The binder covers a largely hydrophobic stretch of β-sheet, including an exposed strand edge, and part of a neighbouring helix on its target, a nuclear transport factor 2 family protein from Mesorhizobium. All structures and outcomes here are computed rather than measured, and real binding may differ.

Target sequence: MTQTAPLDIATAFTKAWTSHDLEKAASLVADDVVFDGPMQQSTGKKPYLEGLTKLSQDVTGVRMIAAFGDDHQALLMYDLMTKSSGALSCAKHLTISDGKIHSDKLTFDSKKLGSAKPKAN

Starting minibinder, 83 residues: SDELVRIRIRVYDDGRLVRGTVLISEELFQRIVRALENGDDEDDEDIRAVYLMIRLMARSPRLARRLKRAFLREVRREHRRRQ

Co-folded model of the target and the binder:
């Protein structure tokens, strides 16, 4: 059997949830996924997908800038087009095994969201 | 169009083959090609971000430099193939 490369899992996942195909996105996530984002952290598939679903409702598109992947991981840089905040610059690191995402570390910089909360705290 | 350009790289590090794939937008690909011709790639924020991605994925500065050189070599090869 040919296994899908981690980069291909990462790009399929990103396309799925940014185009509101949450069922497909959920199918690519491991039950034990760990999420580490700038505003929240979670362990487990249920809270991860709840957060992703809420974000997806605000997303109108994605512009992939670059991605890098090897046999175990992918690093992605993309802009999210959002209803509430315009474009968000995102960087995401994913670990992937057995065709499933096991960790997601997200960083983003939102000019509109960040204007009232200086980073120099 | 909207498709990503796939750049496959392979280097040896301590006798082991290290493989990776970089995806970049068509627009960024063209900007890298132009910047390499002008020698000003470090002036572009998105190009610097790609170099940072390579550094973060590499386990040593030496491997990072080799992966970056391999990446740029493959970008030039893809550009030549399109002509």
């Amino acid at each position: 059997m040919t296994q899908t490369a981690p980069l291909d899992i990462a790009t399929a996942f990103t396309k799925a949830w940014t185009s509101h195909d949450l069922e497909k996105a959920a199918s690519l996530v491991a039950d034990d996924v760990v999420f580490d984002g700038p505003m929240q952290q979670s362990t487990g598939k249920k809270p991860y997908l709840e957060g992703l679903t809420k974000l997806s409702q605000d997303v109108t598109g994605v512009r992939m800038i670059a991605a890098f992947g090897d046999d175990h991981q992918a690093l992605l840089m993309y802009d999210l087009m959002t209803k509430s905040s315009g474009a968000l610059s995102c960087a995401k690191h994913l670990t992937i095994s057995d065709g499933k995402i096991h960790s997601d570390k997200l960083t983003f910089d939102s000019k509109k969201l960040g204007s009232a909360k200086p980073k120099a705290n | 169009s909207d498709e990503l350009v796939r750049i496959r790289i392979r280097v040896y590090d301590d006798g082991r083959l290290v493989r990776g794939t970089v995806l970049i937008s068509e627009e960024l690909f063209q900007r890298i090609v132009r910047a390499l011709e002008n020698g000003d790639d470090e002036d572009d924020e998105d190009i610097r971000a790609v170099y940072l991605m390579i550094r973060l994925m590499a386990r040593s500065p030496r491997l990072a430099r080799r992966l970056k050189r391999a990446f740029l070599r493959e970008v030039r090869r893809e550009h030549r193939r399109r002509q």

In the starting design, binder strand 2 extends the target's sheet: T21, L23 and S25 form backbone hydrogen bonds with target G69, A67 and I65, respectively. Binder helix 2 lies across the face of the sheet, and binder strand 1 reaches target M64 and D8. Each candidate is made from and compared with the best design so far, called the incumbent.

## Candidate 1: R19N

R19N leaves predicted affinity about as it is. Binder R19, on strand 2, only grazes target D70 and D71, and asparagine keeps a faint contact with D70. Despite these acidic neighbours, the positive charge seems to contribute little. The change is not kept.

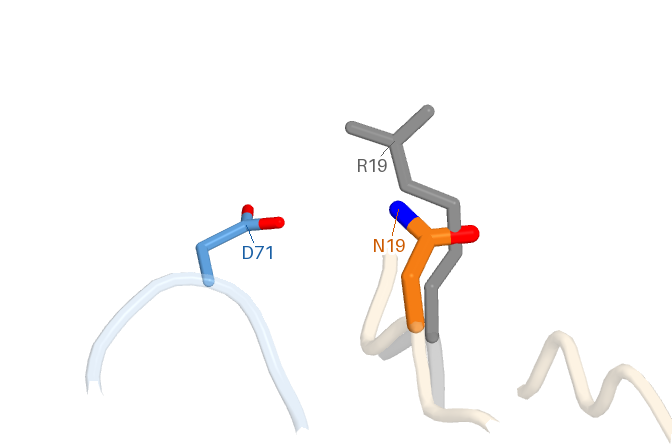
Binder change R19N near target D71, with the old side chain in gray, the new one in orange and the target in blue. Dashes in these pictures mark polar contacts in a single prediction; only those that persist from model to model count as bonds in the text.

## Candidate 2: T21L, L23Y, M57V

Grafting T21L, L23Y and M57V onto the incumbent greatly loosens its modelled grip. Binder T21 and L23 lie against target L7 while their backbones pair with the sheet, and binder M57 rests on target F68, Q73 and L75. The variant cannot be placed reliably on the target. Larger strand residues may crowd the target helix, but no single change can be blamed.

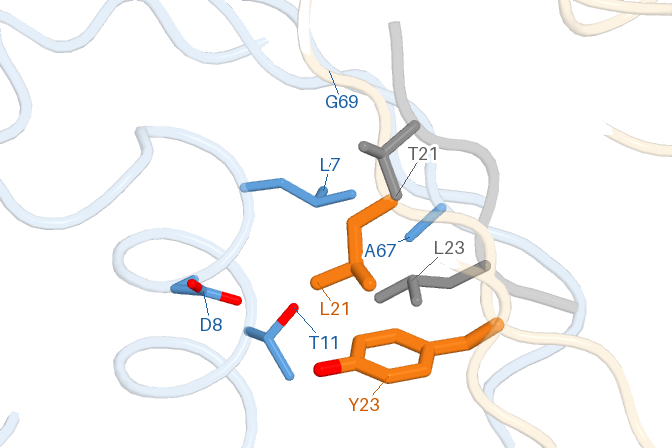
Binder changes L23Y and T21L, with target L7, D8, T11, A67 and G69.

## Candidate 3: R19K

Predicted engagement by the R19K variant is essentially unchanged. Lysine retains the charge and, like asparagine, just brushes target D70. Keeping the charge thus looks much like removing it, and the incumbent stays.

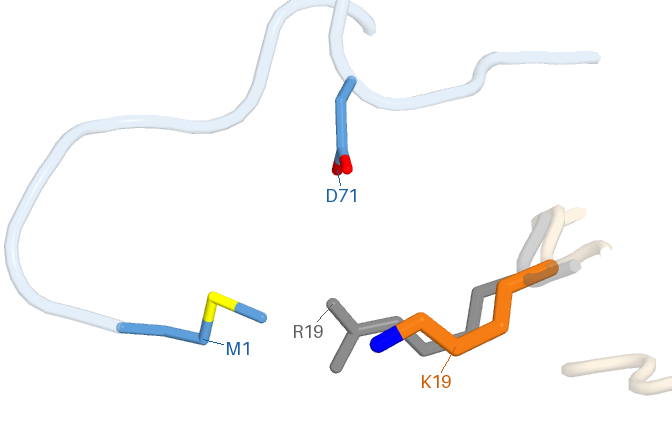
Binder change R19K, with target M1 and D71.

## Candidate 4: R19P

Applied to this binder, R19P is predicted to be about neutral for binding. Proline skims target D70 and D71 as arginine does, while binder I9 loses its contact with target F68. Tolerance of a residue that usually disrupts strands suggests that position 19 lies outside the essential pairing. R19 is retained.

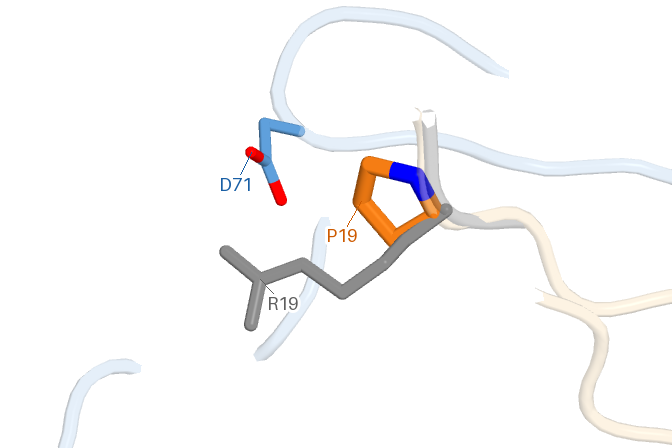
Binder change R19P, with target D71.

## Candidate 5: R6L, L28A, I54V

With R6L, L28A and I54V, the binder is expected to bind far more weakly than the incumbent. The changes remove the salt bridge from binder R6 to target D8, shorten binder L28 near target I65 and A66, and trim binder I54 where it meets target F68. No dependable bound arrangement emerges, and any of these losses could contribute.

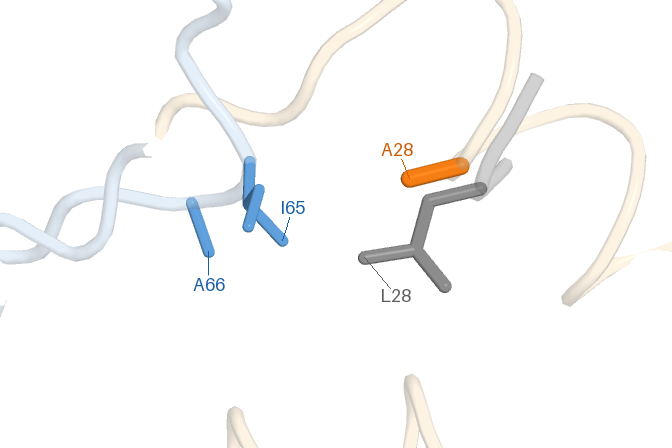
Binder change L28A, with target I65 and A66.

## Candidate 6: L4Q, R6F, M53Q

Engagement by the L4Q, R6F and M53Q variant is predicted to fade sharply. In the incumbent, L4 touches target M64, R6 pairs with target D8, and M53 reaches from helix 2 into a patch formed by target A66, A67, F68, L75 and M77. The variant's position is uncertain. Polar glutamines plausibly suit these greasy sites poorly, though their effect cannot be separated from the loss of arginine.

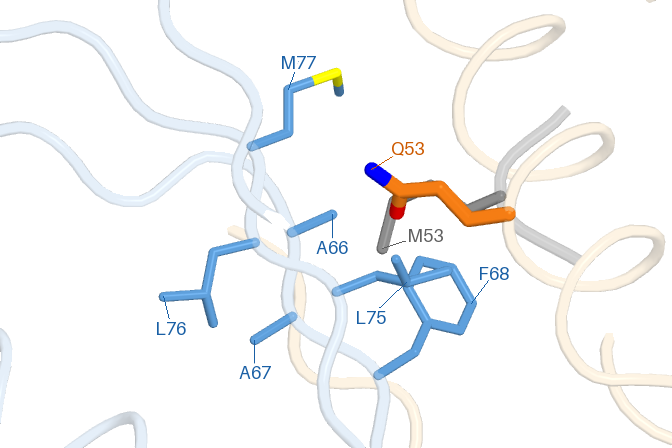
Binder change M53Q, with target A66, A67, F68, L75, L76 and M77.

## Candidate 7: T21V, L23W, I54E

Together, T21V, L23W and I54E weaken predicted affinity. Tryptophan adds bulk where binder L23 fits against target L7 and A67, valine removes the hydroxyl of binder T21, and glutamate puts a charge where binder I54 meets target F68. Crowding and charge burial are reasonable suspects, but there is no trustworthy complex to confirm either.

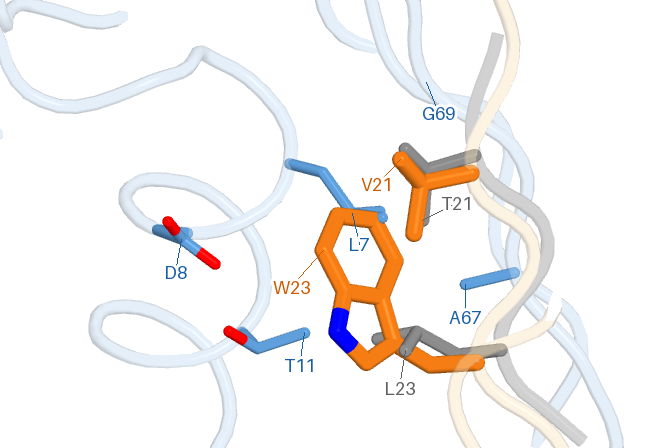
Binder changes L23W and T21V, overlaid on the incumbent's pose, with target L7, D8, T11, A67 and G69.

## Candidate 8: I9V, I54L, H79R

Introducing I9V, I54L and H79R loosens the binder's computed grip. Binder I9, on strand 1, and I54 both lean on target F68, whereas binder H79, on helix 3, makes no lasting target contact. The variant finds no well-defined placement. Even conservative changes may disturb the fit around F68, although an indirect effect of H79R remains possible.

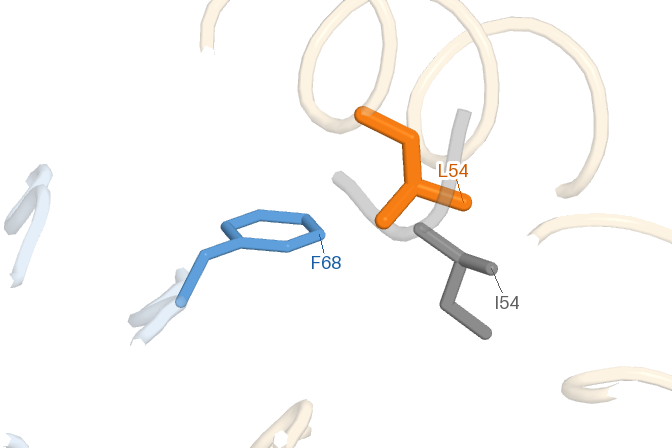
Binder change I54L, with target F68.

## Candidate 9: I9V, L23F, V50T

Modelled engagement by the I9V, L23F and V50T variant wanes steeply. These changes shorten a contact with target F68, put a ring beside target L7 and A67, and add a hydroxyl where binder V50, on helix 2, lightly meets target A66. The new contacts cannot be assigned with confidence, so the cause is unresolved.

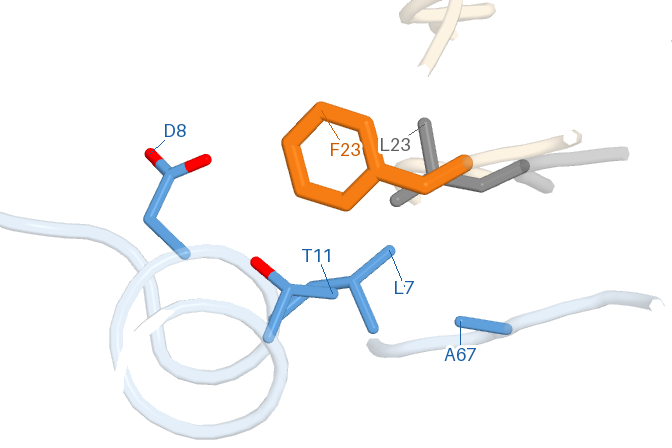
Binder change L23F, with target L7, D8, T11 and A67.

## Candidate 10: M53V

M53V is predicted to be highly detrimental to binding. Binder M53 spans the target patch from A66 and F68 to L75 and M77, and with valine the binder no longer docks convincingly. Hydrophobicity alone appears insufficient. Valine probably lacks the reach, and its branching next to the backbone is unfavourable in a helix. The starting design remains the incumbent.

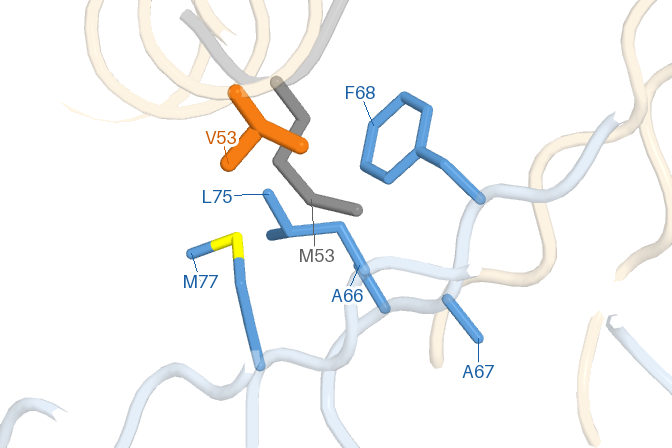
Binder change M53V, with target A66, A67, F68, L75 and M77.

## Candidate 11: N38E

The N38E variant is expected to bind about as strongly as the incumbent. Neither asparagine nor glutamate at this site on binder helix 1 contacts the target consistently. Binder M57 picks up a contact with target G69 without evident benefit, and the change is set aside.

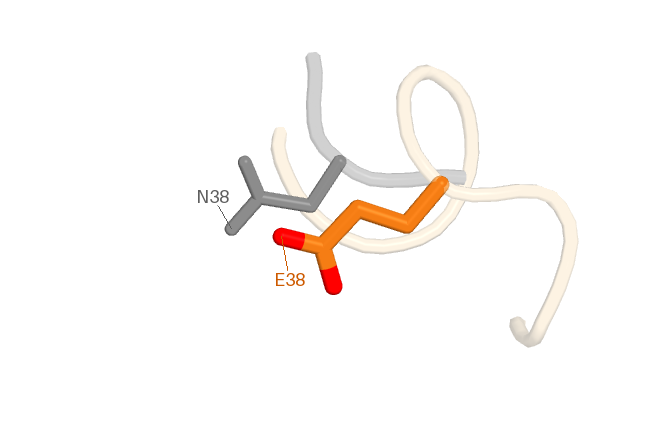
Binder change N38E, with no target residue near enough to be drawn.

## Candidate 12: M57G

The M57G variant's engagement is predicted to intensify greatly. Binder M57, on helix 2, presses its side chain against target F68, Q73 and L75, whereas G57 makes a backbone hydrogen bond to target Q73. Binder I9 and V22 also lose contact with target F68.

A gain despite so much lost packing suggests that methionine holds the helix off the sheet, and that removing it lets the backbone approach Q73. The earlier valine at this position still has a branched side chain and comes with other changes, so it does not test the idea. M57G is carried forward in the new incumbent.

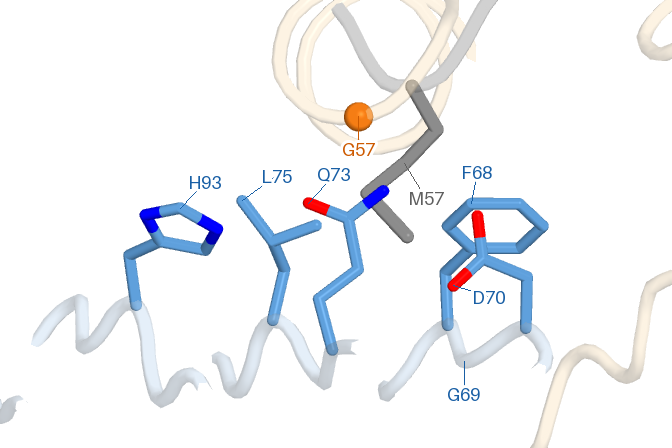
Binder change M57G, with target F68, G69, D70, Q73, L75 and H93.

## Candidate 13: M53L

M53L improves predicted affinity. Leucine keeps methionine's contacts with target A66, A67, L75 and M77, though here it drops the one with F68. The contacts alone do not explain the gain. Leucine reaches farther than valine, suits a helix and is less flexible than methionine, so it may fill the site at a lower entropic cost. M53L joins M57G in the incumbent.

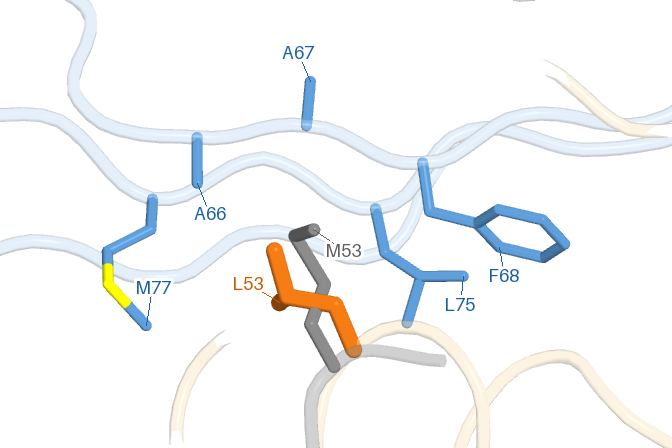
Binder change M53L, with target A66, A67, F68, L75 and M77.

## Candidate 14: G20A, E45P, L56Q

Grafting G20A, E45P and L56Q onto the incumbent improves its modelled grip. Binder G20, on strand 2, only skirts target F68, G69 and D70, while alanine sets a methyl group against F68. Binder L67, on helix 3, now meets that ring too. On binder helix 2, Q56 preserves leucine's contact with target L75, and position 45 has no persistent target contact before or after. Better enclosure of F68 is a plausible explanation, but none of the changes is tested alone. All three are carried forward.

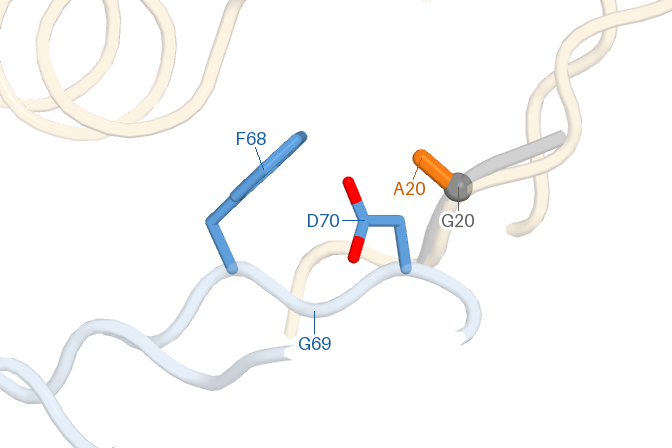
Binder change G20A, with target F68, G69 and D70.

## Candidate 15: I24E

Computed engagement by the I24E variant falls drastically. In the incumbent, I24 rests on target A66, between strand 2 residues that hydrogen-bond to the target's edge. Glutamate leaves the binder without a reliable placement, probably because it brings a charge into a nonpolar site and favours a strand less than isoleucine does. I24 stays.

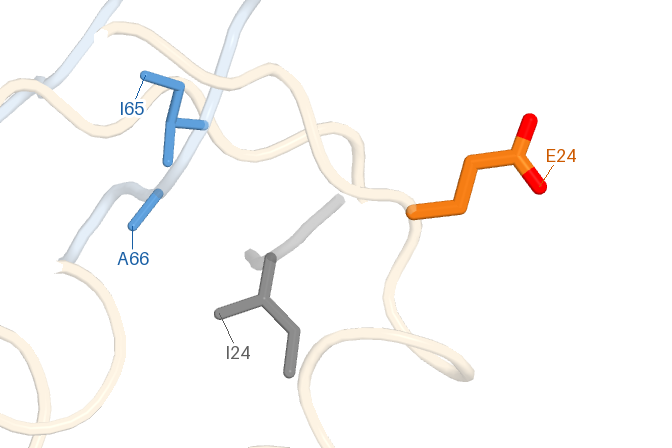
Binder change I24E, overlaid on the incumbent's pose, with target I65 and A66.

## Candidate 16: T21I, L23I, I54H

Applied together, T21I, L23I and I54H are predicted to be severely detrimental to binding. The isoleucines reshape the strand surface facing target L7, and histidine puts a polar ring where binder I54 contacts target F68. The bound geometry is unclear, and the loss could arise at either site or both.

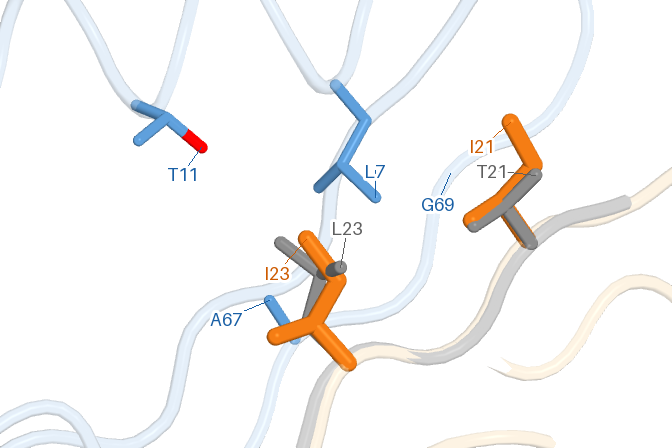
Binder changes L23I and T21I, with target L7, T11, A67 and G69.

## Candidate 17: L4F, L23W, S25Y

With L4F, L23W and S25Y, the binder is expected to bind much more weakly than the incumbent. Binder F4 loses leucine's contact with target M64. Binder W23 keeps the backbone bond to target A67, but its side chain lies on target M64 and A66 instead of L7 and A67. Binder Y25 keeps the backbone bond to target I65 and adds packing there, while binder A49 gains contact with target M77. The added contacts apparently fail to compensate for those displaced, and the incumbent stands.

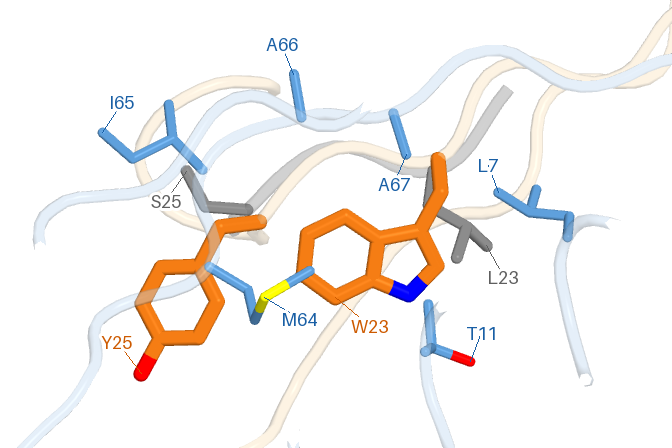
Binder changes L23W and S25Y, with target L7, T11, M64, I65, A66 and A67.

## The resulting design

The best design is candidate 14, which carries G20A, E45P, M53L, L56Q and M57G. It is predicted to bind far better than the starting design, and its interface is modelled with confidence.

Final sequence: SDELVRIRIRVYDDGRLVRATVLISEELFQRIVRALENGDDEDDPDIRAVYLLIRQGARSPRLARRLKRAFLREVRREHRRRQ

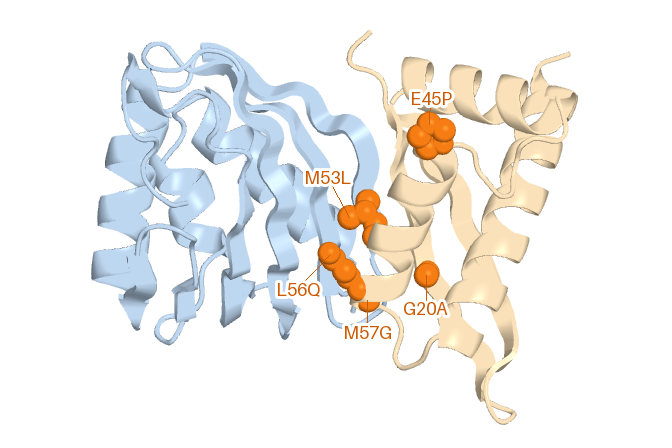
The final complex, with the target in pale blue, the binder in pale orange and side chains that differ from the start as orange spheres.

The predictions favour a binder strand that pairs with target I65, A67 and G69 through the backbones of S25, L23 and T21. Modest side chains suit this strand, with T21 and L23 against target L7 and a hydrophobic I24 on target A66. Alongside it, binder L4 and L28 cover target M64 and I65, and binder R6 supplies a positive partner for target D8.

Over the sheet, they favour leucine at binder position 53, which in the final complex contacts target A66, A67, F68, L75 and M77. They also favour glycine at position 57, whose backbone bonds to target Q73. Nonpolar binder residues A20, I54 and L67 gather around target F68, and glutamine is accommodated at binder position 56 beside target L75. Binder positions 19 and 38 appear to offer little leverage.

The clearest things to avoid are a short, β-branched residue at binder position 53, a negative charge at 24 and methionine's bulk at 57. Aromatic residues at 23 and replacements of binder L4, R6, T21 or I54 also look unfavourable, although that evidence comes only from combined changes.